The binder covered a patch of strands and loops on a NUDIX domain-containing protein from Chloroflexota, where hydrophobic side chains lay among charged ones. All structures and binding effects described here were computed, and none was an experimental finding.

Target sequence: MIPRTLCFITYGDEVLLLKGAPDKRIWANRYNGIGGHIERGEEIWTAARREIREETGLEVTDLRLRGIVHVDAGDPQRGVLLFVFTARSPTRQVSPSQEGTLVWVPWQDALHLDLVEDLPTLLPRLFQGPENAPPFLAHYRYDDQDRLVITFADL

Starting binder, a three-helix minibinder of 69 residues: DNKELIRKAYDTFTELAEENGLFDSTDKIKVYHQIYRQFMAILESDDDDHDLAALIELLEYVAKVLSDQ

The two are predicted to dock like this:
Amino acid sequence: MIPRTLCFITYGDEVLLLKGAPDKRIWANRYNGIGGHIERGEEIWTAARREIREETGLEVTDLRLRGIVHVDAGDPQRGVLLFVFTARSPTRQVSPSQEGTLVWVPWQDALHLDLVEDLPTLLPRLFQGPENAPPFLAHYRYDDQDRLVITFADL
Amino acid sequence: DNKELIRKAYDTFTELAEENGLFDSTDKIKVYHQIYRQFMAILESDDDDHDLAALIELLEYVAKVLSDQ
């Protein structure tokens, strides 16, 4: 299992997304949250703050675990355990990214962007509900037609 | 035995995929999953005459995917 973070940072009603670099052939210009690896022996909130600082230059507050996702990558020996966070930024000022362009956008307007495949489901789940909702549990898999299938736990 | 070569090529791909960020997003993981299925299809094939040619085509695609990171 490969542990990773995925962070959605807010300033007011806006969320920070990373638009993929236009020179990529496969994933050019697609929008995602701020992702990162969790290092060996690293505490998960520490990893989230470190990745946010490294990728954006932001010092965030109110960092909250919003969900845990098991991504089934097909090979039973490979998978991703994804820790989904939201956080608040005191500023819109970000550092330039080598991986693309950081963009502030109202989360509802983000639904019209060329989002990576899970974000149209995740963004409403994160931002339409109460801020203090318990973390969700989800499973991602790919069907026979290579479509992403998301299942939320029914607790 | 071409099947052993294909298995070794898959193991190398999986190590390179992790090192080169192929697990970094759902879109990238989809591409990993597609490549995994192609390796398994070659391994399950009874057509030894086409196994090496199929592997070469797959490795060319893998090289493009990994270089786009």
């Amino acid at each position: 299992m490969i542990p990773r973070t995925l962070c959605f940072i807010t300033y007011g009603d806006e969320v920070l997304l990373l638009k993929g670099a236009p020179d990529k052939r496969i994933w050019a210009n697609r929008y995602n949250g701020i992702g990162g690896h969790i290092e060996r022996g690293e505490e998960i909130w520490t990893a989230a703050r470190r990745e946010i600082r490294e990728e954006t230059g932001l010092e965030v507050t109110d960092l909250r675990l919003r969900g845990i996702v098991h991504v089934d990558a097909g090979d039973p020996q490979r998978g991703v355990l994804l820790f989904v966070f939201t956080a608040r930024s005191p500023t819109r000022q970000v550092s330039p990214s080598q991986e693309g362009t950081l963009v502030w956008v109202p989360w509802q307007d983000a639904l019209h962007l060329d989002l990576v495949e899970d974000l149209p489901t995740l963004l409403p789940r994160l931002f339409q509900g109460p801020e203090n909702a318990p973390p969700f549990l989800a499973h991602y898999r790919y069907d026979d037609q290579d479509r992403l299938v998301i299942t939320f736990a029914d607790l | 035995d071409n099947k052993e070569l294909i298995r070794k090529a898959y193991d190398t791909f999986t190590e390179l995929a992790e090192e080169n960020g192929l697990f970094d997003s759902t879109d990238k993981i989809k591409v990993y999953h597609q490549i995994y299925r192609q390796f398994m299809a070659i391994l399950e094939s009874d057509d030894d005459d086409h196994d090496l040619a199929a592997l070469i085509e797959l490795l060319e695609y893998v090289a493009k995917v990994l270089s786009d990171q």

Each mutant carried substitutions in the binder and was compared with the baseline, the best design up to that point.

## Mutant 1: T14V+F23G+K30G

T14 in helix 1 touched target R78, loop residue F23 lay against target I2, R78 and V80, and K30 in helix 2 formed a salt bridge with target E117. The mutant was predicted to bind far more loosely and had no reliable pose. The glycines probably stripped away useful packing and charge pairing, although their effects were not separated.

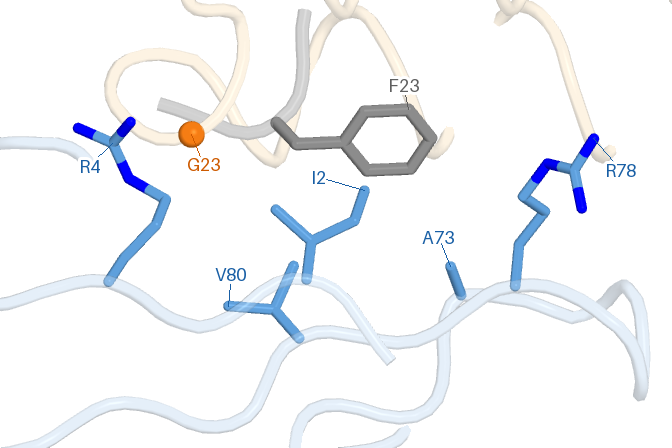
F23G overlaid on the baseline pose near target I2, R78 and V80, with the old side chain gray, the new orange and target residues blue. These views use one predicted model apiece and draw its polar contacts as dashes; the text counts only contacts that most of the models share.

## Mutant 2: D24E+S25Y

In the same loop, D24 formed a salt bridge with target R4, and S25 grazed target N32. The model indicated a large loss in affinity and could not place the binder with confidence. A longer acid or a bulky ring may have fitted poorly here.

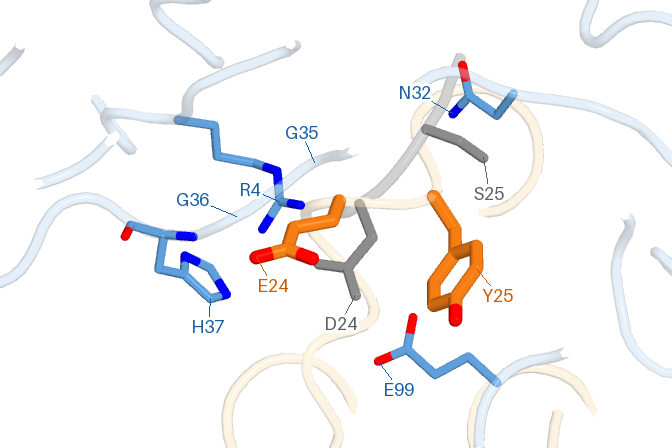
D24E+S25Y overlaid on the baseline pose near target R4 and N32.

## Mutant 3: L22D+D68Q

Loop residue L22 touched target W27, while D68 in helix 3 hydrogen-bonded to the backbone of target R25 and I26. The pair was predicted to be severely detrimental. No dependable pose emerged, perhaps because a hydrophobic contact and a short acidic anchor were replaced together.

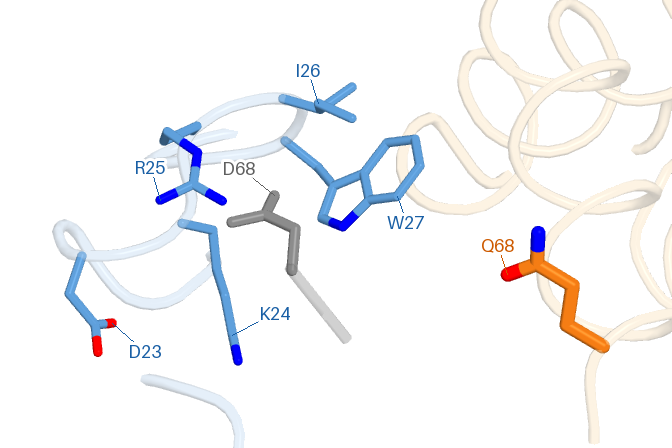
D68Q overlaid on the baseline pose beside target K24, R25 and I26.

## Mutant 4: V31T

V31 in helix 2 only brushed target I26 and W27. Predicted affinity rose, and V31T entered the baseline. Threonine rested against target W27 and hydrogen-bonded to it, while binder T14 gained a hydrogen bond to target R78. Threonine resembles valine in shape, so it probably added a polar partner without crowding the site.

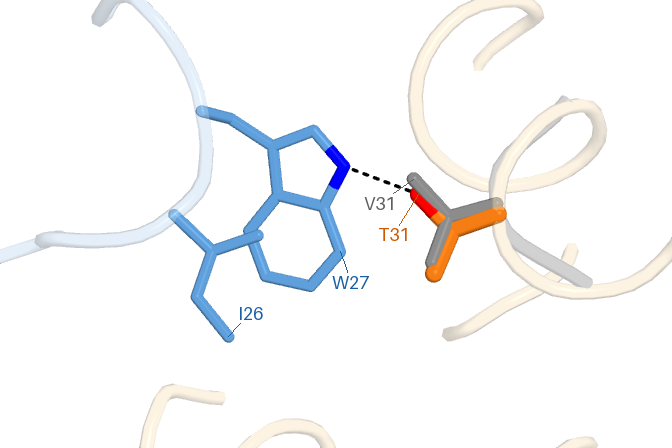
V31T beside target I26 and W27.

## Mutant 5: T14E+S25T+Y36M

T14 hydrogen-bonded to target R78, S25 grazed target N32, and Y36 in helix 2 covered target G74 and D75. The mutant was modelled as a much worse binder. T25 and M36 kept similar contacts, but E14 lost the hydrogen bond and approached target D75, suggesting that repulsion between acids contributed.

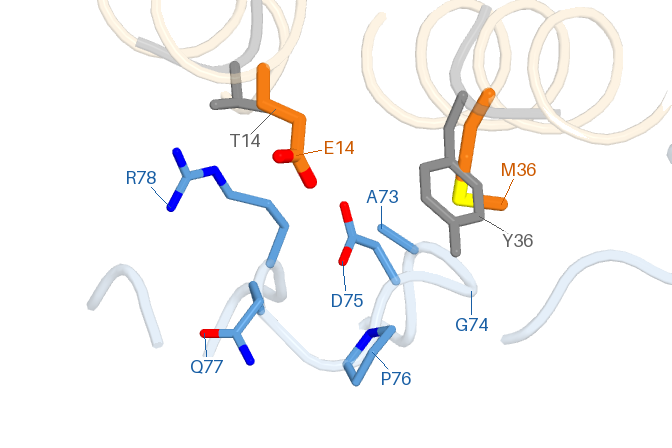
Y36M and T14E near target G74, D75 and R78.

## Mutant 6: T26P

T26, at the start of helix 2, hydrogen-bonded to target D118 and touched target Y140. Predicted binding was on par with the baseline, which was retained. Proline exchanged those contacts for one with target V116 and kept the backbone hydrogen bond to target Y142. Proline is often tolerated at the start of a helix, and the exchange was apparently even.

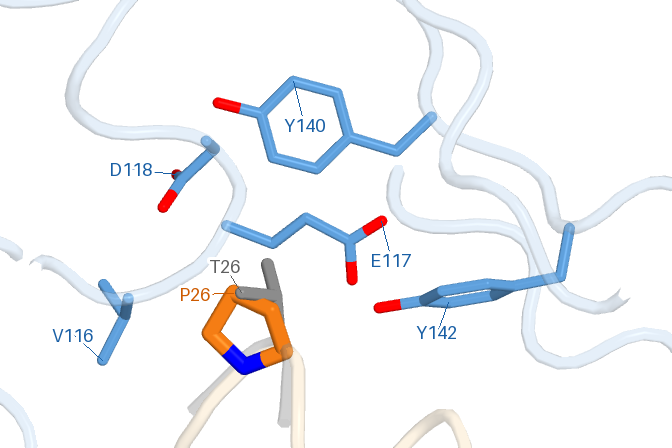
T26P among target V116, D118, Y140 and Y142.

## Mutant 7: Y36L+K64Y+Q69W

Y36 covered target G74 and D75, K64 in helix 3 touched target I26, and terminal Q69 touched target W27. A large loss in affinity was computed. Y64 also reached target R25, but L36 no longer met target G74, W69 left target W27, and binder Y10 lost its hydrogen bond to target D75. These losses may have outweighed the gains.

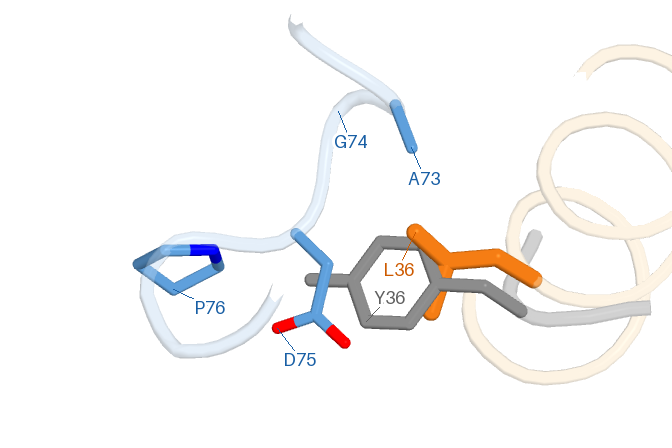
Y36L beside target G74 and D75.

## Mutant 8: K64L

K64 rested against target I26. Leucine was predicted to be neutral and was not adopted. It touched target R25 instead, which suggested that this position contributed little.

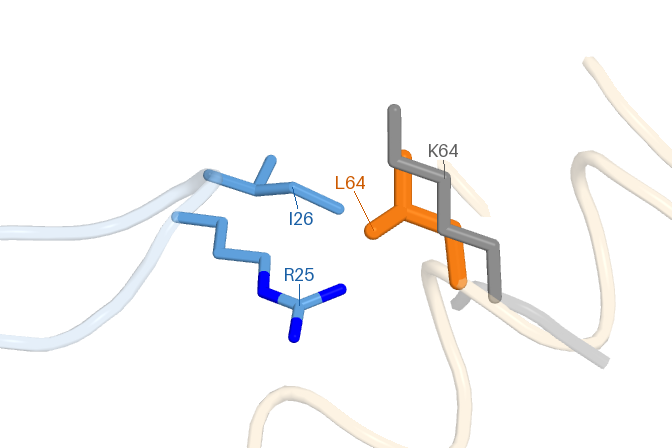
K64L near target R25 and I26.

## Mutant 9: T14E

The substitution of T14, a hydrogen-bond partner of target R78, was now tested alone. Predicted affinity sank below the baseline. Glutamate formed a salt bridge with target R78 but also lay close to target D75, and repulsion probably outweighed the attraction. The loss was smaller than in mutant 5, implicating the other substitutions there as well.

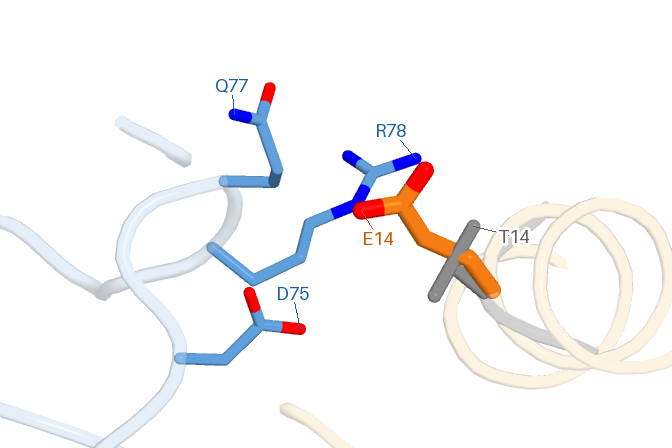
T14E near target D75 and R78.

## Mutant 10: T14A+R37K

T14 hydrogen-bonded to target R78, and R37 in helix 2 formed a salt bridge with target D146. The mutant was predicted to be a better binder and became the baseline. A14 scarcely reached target R78, while K37 preserved the salt bridge. These contacts did not explain the gain, and neither substitution could be credited alone.

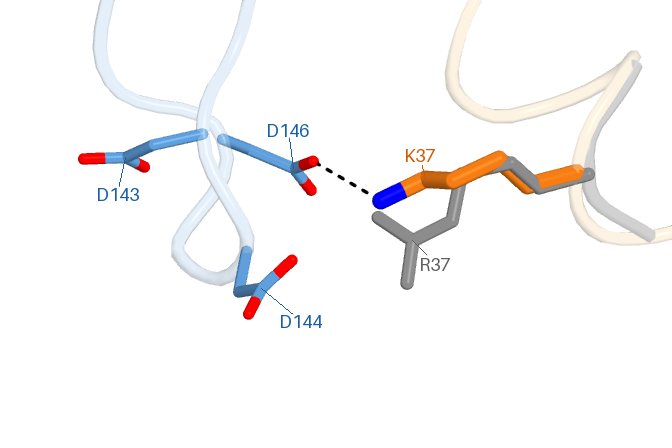
R37K near target D143, D144 and D146.

## Mutant 11: D27E+I29Q+V65L

In helix 2, D27 paired with target R30 and touched target V116, while I29 nestled against target V71, A73 and V80. V65 in helix 3 met target I26 and W27. Modelled binding was far looser. E27 kept the salt bridge but left target V116, L65 kept its contacts, and Q29 retained only target V71. A polar amide probably suited this hydrophobic patch poorly, though it was not tested alone.

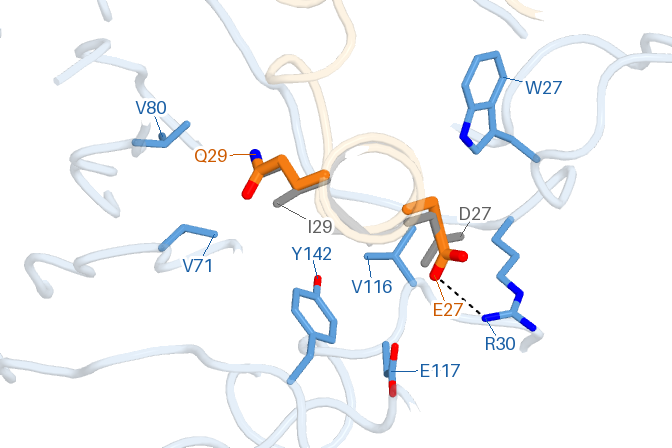
D27E and I29Q near target R30, V71, V80 and V116.

## Mutant 12: H33R

H33 in helix 2 touched target A73 and Y142 and hydrogen-bonded to the backbone of the former. Essentially no change in affinity was predicted, and the baseline stood. Arginine reached the backbone of target Y142 and D143 and formed a salt bridge with target D146. Binder K37 lost its own bridge to that acid, so the changes may have cancelled.

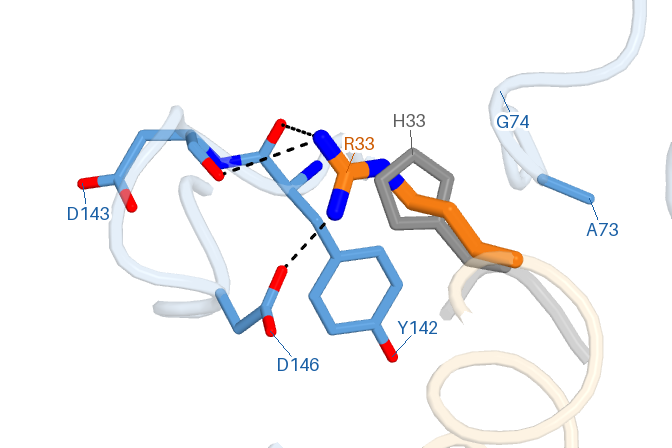
H33R near target A73, Y142, D143 and D146.

## Mutant 13: H33R+E60A

H33, which touched target A73 and Y142, was replaced along with E60, a helix 3 residue without a steady target contact. The pair was computed to be neutral and was set aside. R33 made the same contacts as before, and A60 made none. Binder K37 kept its bridge this time, so competition for target D146 could not fully explain arginine's lack of benefit.

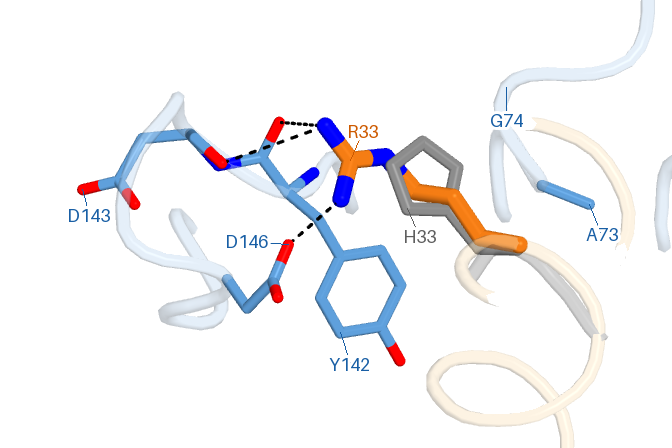
H33R among target A73, G74, Y142 and D146.

## Mutant 14: E18R+F23D+Y36R

E18 in helix 1 formed a salt bridge with target R78, F23 lay against target I2, R78 and V80, and Y36 covered target G74 and D75. Predicted affinity fell far below the baseline, and the pose became uncertain. Charge reversal beside an arginine and the loss of aromatic packing were both plausible causes.

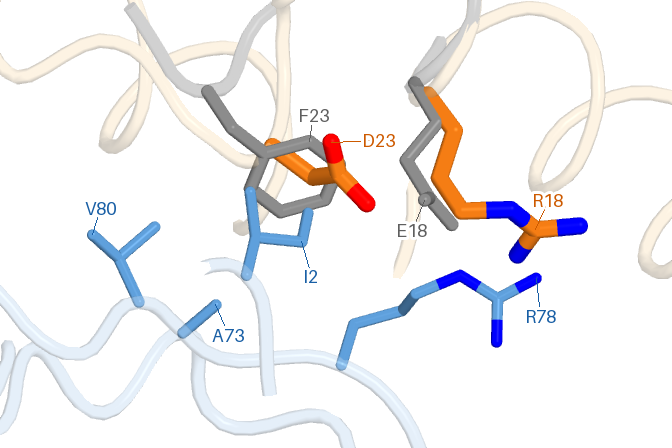
F23D and E18R overlaid on the baseline pose near target I2, R78 and V80.

## Mutant 15: K64I

In this baseline, K64 only skimmed target I26. The mutant was modelled as an equivalent binder and was not kept. Isoleucine made only glancing contact with target R25 and I26, again suggesting a peripheral position.

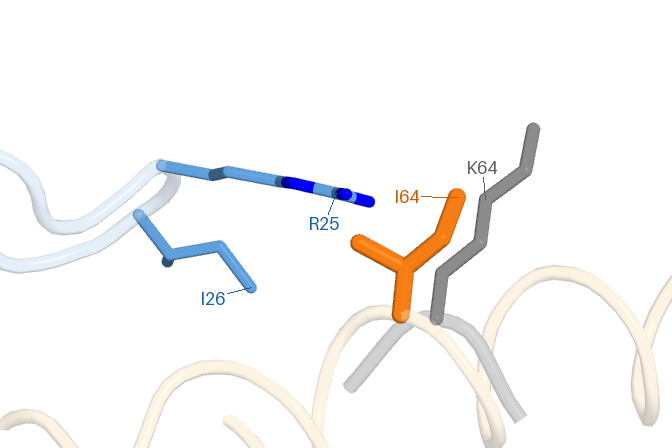
K64I near target R25 and I26.

## Mutant 16: Y10H+Q34H+Y36N

Y10 in helix 1 hydrogen-bonded to target D75, Q34 in helix 2 did the same to target D146, and Y36 covered target G74 and D75. Binding was predicted to be looser. H34 kept its hydrogen bond and N36 found the backbone of target G74, but H10 lost contact. The shorter replacements for the tyrosines probably held the loop around target D75 less well.

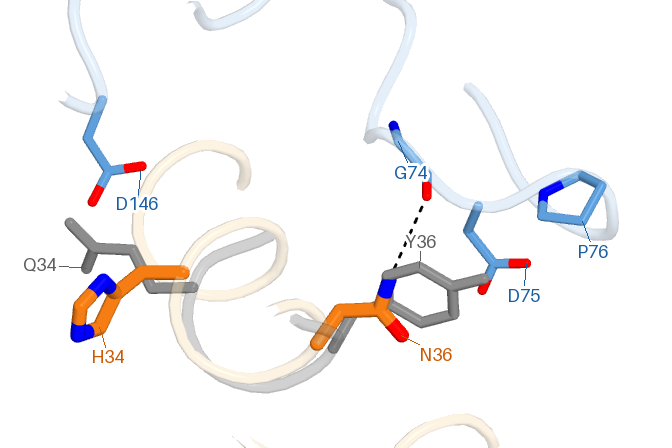
Y36N and Q34H near target G74, D75 and D146.

## Mutant 17: Y10F+A14E

Y10 hydrogen-bonded to target D75, and A14 grazed target R78. The model indicated a loss in affinity. F10, lacking the hydroxyl, could not keep that bond, and E14 again lay near target D75. Either could have contributed, and the result agreed with mutant 9.

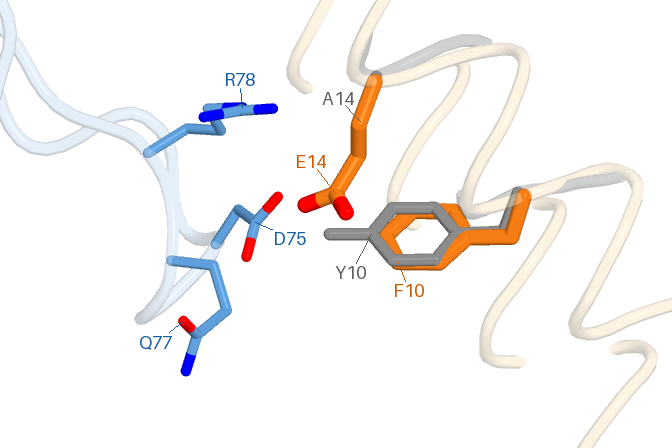
A14E and Y10F near target D75 and R78.

## Mutant 18: S25D+T26P+H33R

S25 grazed target N32, T26 met target D118 and Y140, and H33 touched target A73 and Y142. The combination was predicted to be beneficial and became the baseline. D25 touched target V116, P26 nestled among target V116, D118, Y140 and L148, and R33 paired with target D146. T26P and H33R had each been neutral alone, so the gain may have come from S25D or from cooperation. Aspartate often caps the start of a helix and may have helped seat the proline.

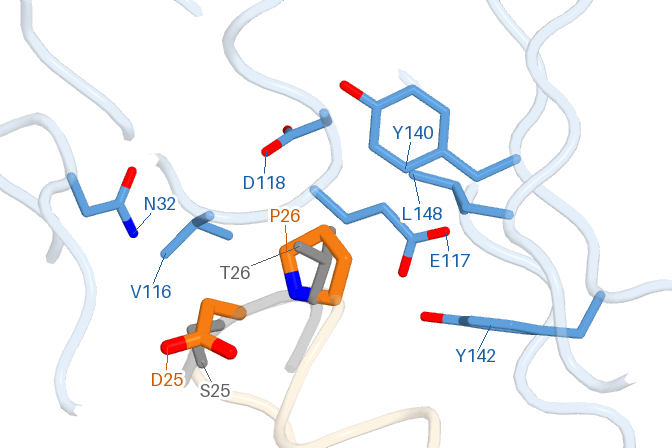
T26P and S25D near target V116, D118, Y140 and L148.

## The resulting design

Mutant 18 was the best design overall and carried T14A+S25D+T26P+V31T+H33R+R37K. It had a confidently modelled interface and was predicted to bind far better than the starting design.

Final binder: DNKELIRKAYDTFAELAEENGLFDDPDKIKTYRQIYKQFMAILESDDDDHDLAALIELLEYVAKVLSDQ

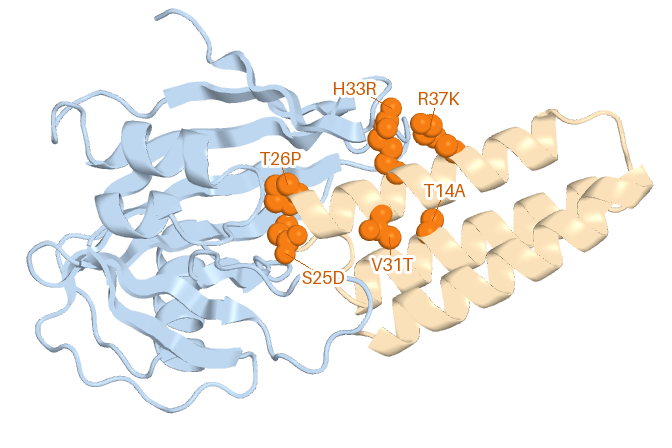
The final complex, with the target pale blue, the binder pale orange and the side chains changed from the start as orange spheres.

The predictions favored an interface centered on binder helix 2. Hydrophobic I29 faced target V71, A73 and Y142, and small, polar T31 bonded to target W27. Basic K30, R33 and K37 met target E117 and D146, while acidic D27 paired with target R30. At the start of the helix, D25 and P26 were favored in combination with R33.

Around this center, the better-ranked designs kept binder F23 against target I2 and V80, D24 beside target R4, D68 at the target loop from K24 to W27, and Y10 and Y36 at target D75. The evidence for these positions came from combined substitutions and was therefore less certain. Binder position 64 tolerated lysine, leucine or isoleucine.

The predictions favored a small, uncharged residue at binder position 14 and argued most directly against glutamate there, near target D75. More tentatively, they argued against removing the aromatic rings at binder positions 23 and 36, placing a polar side chain at 29, or enlarging the loop residues at 24 and 25 to glutamate and tyrosine.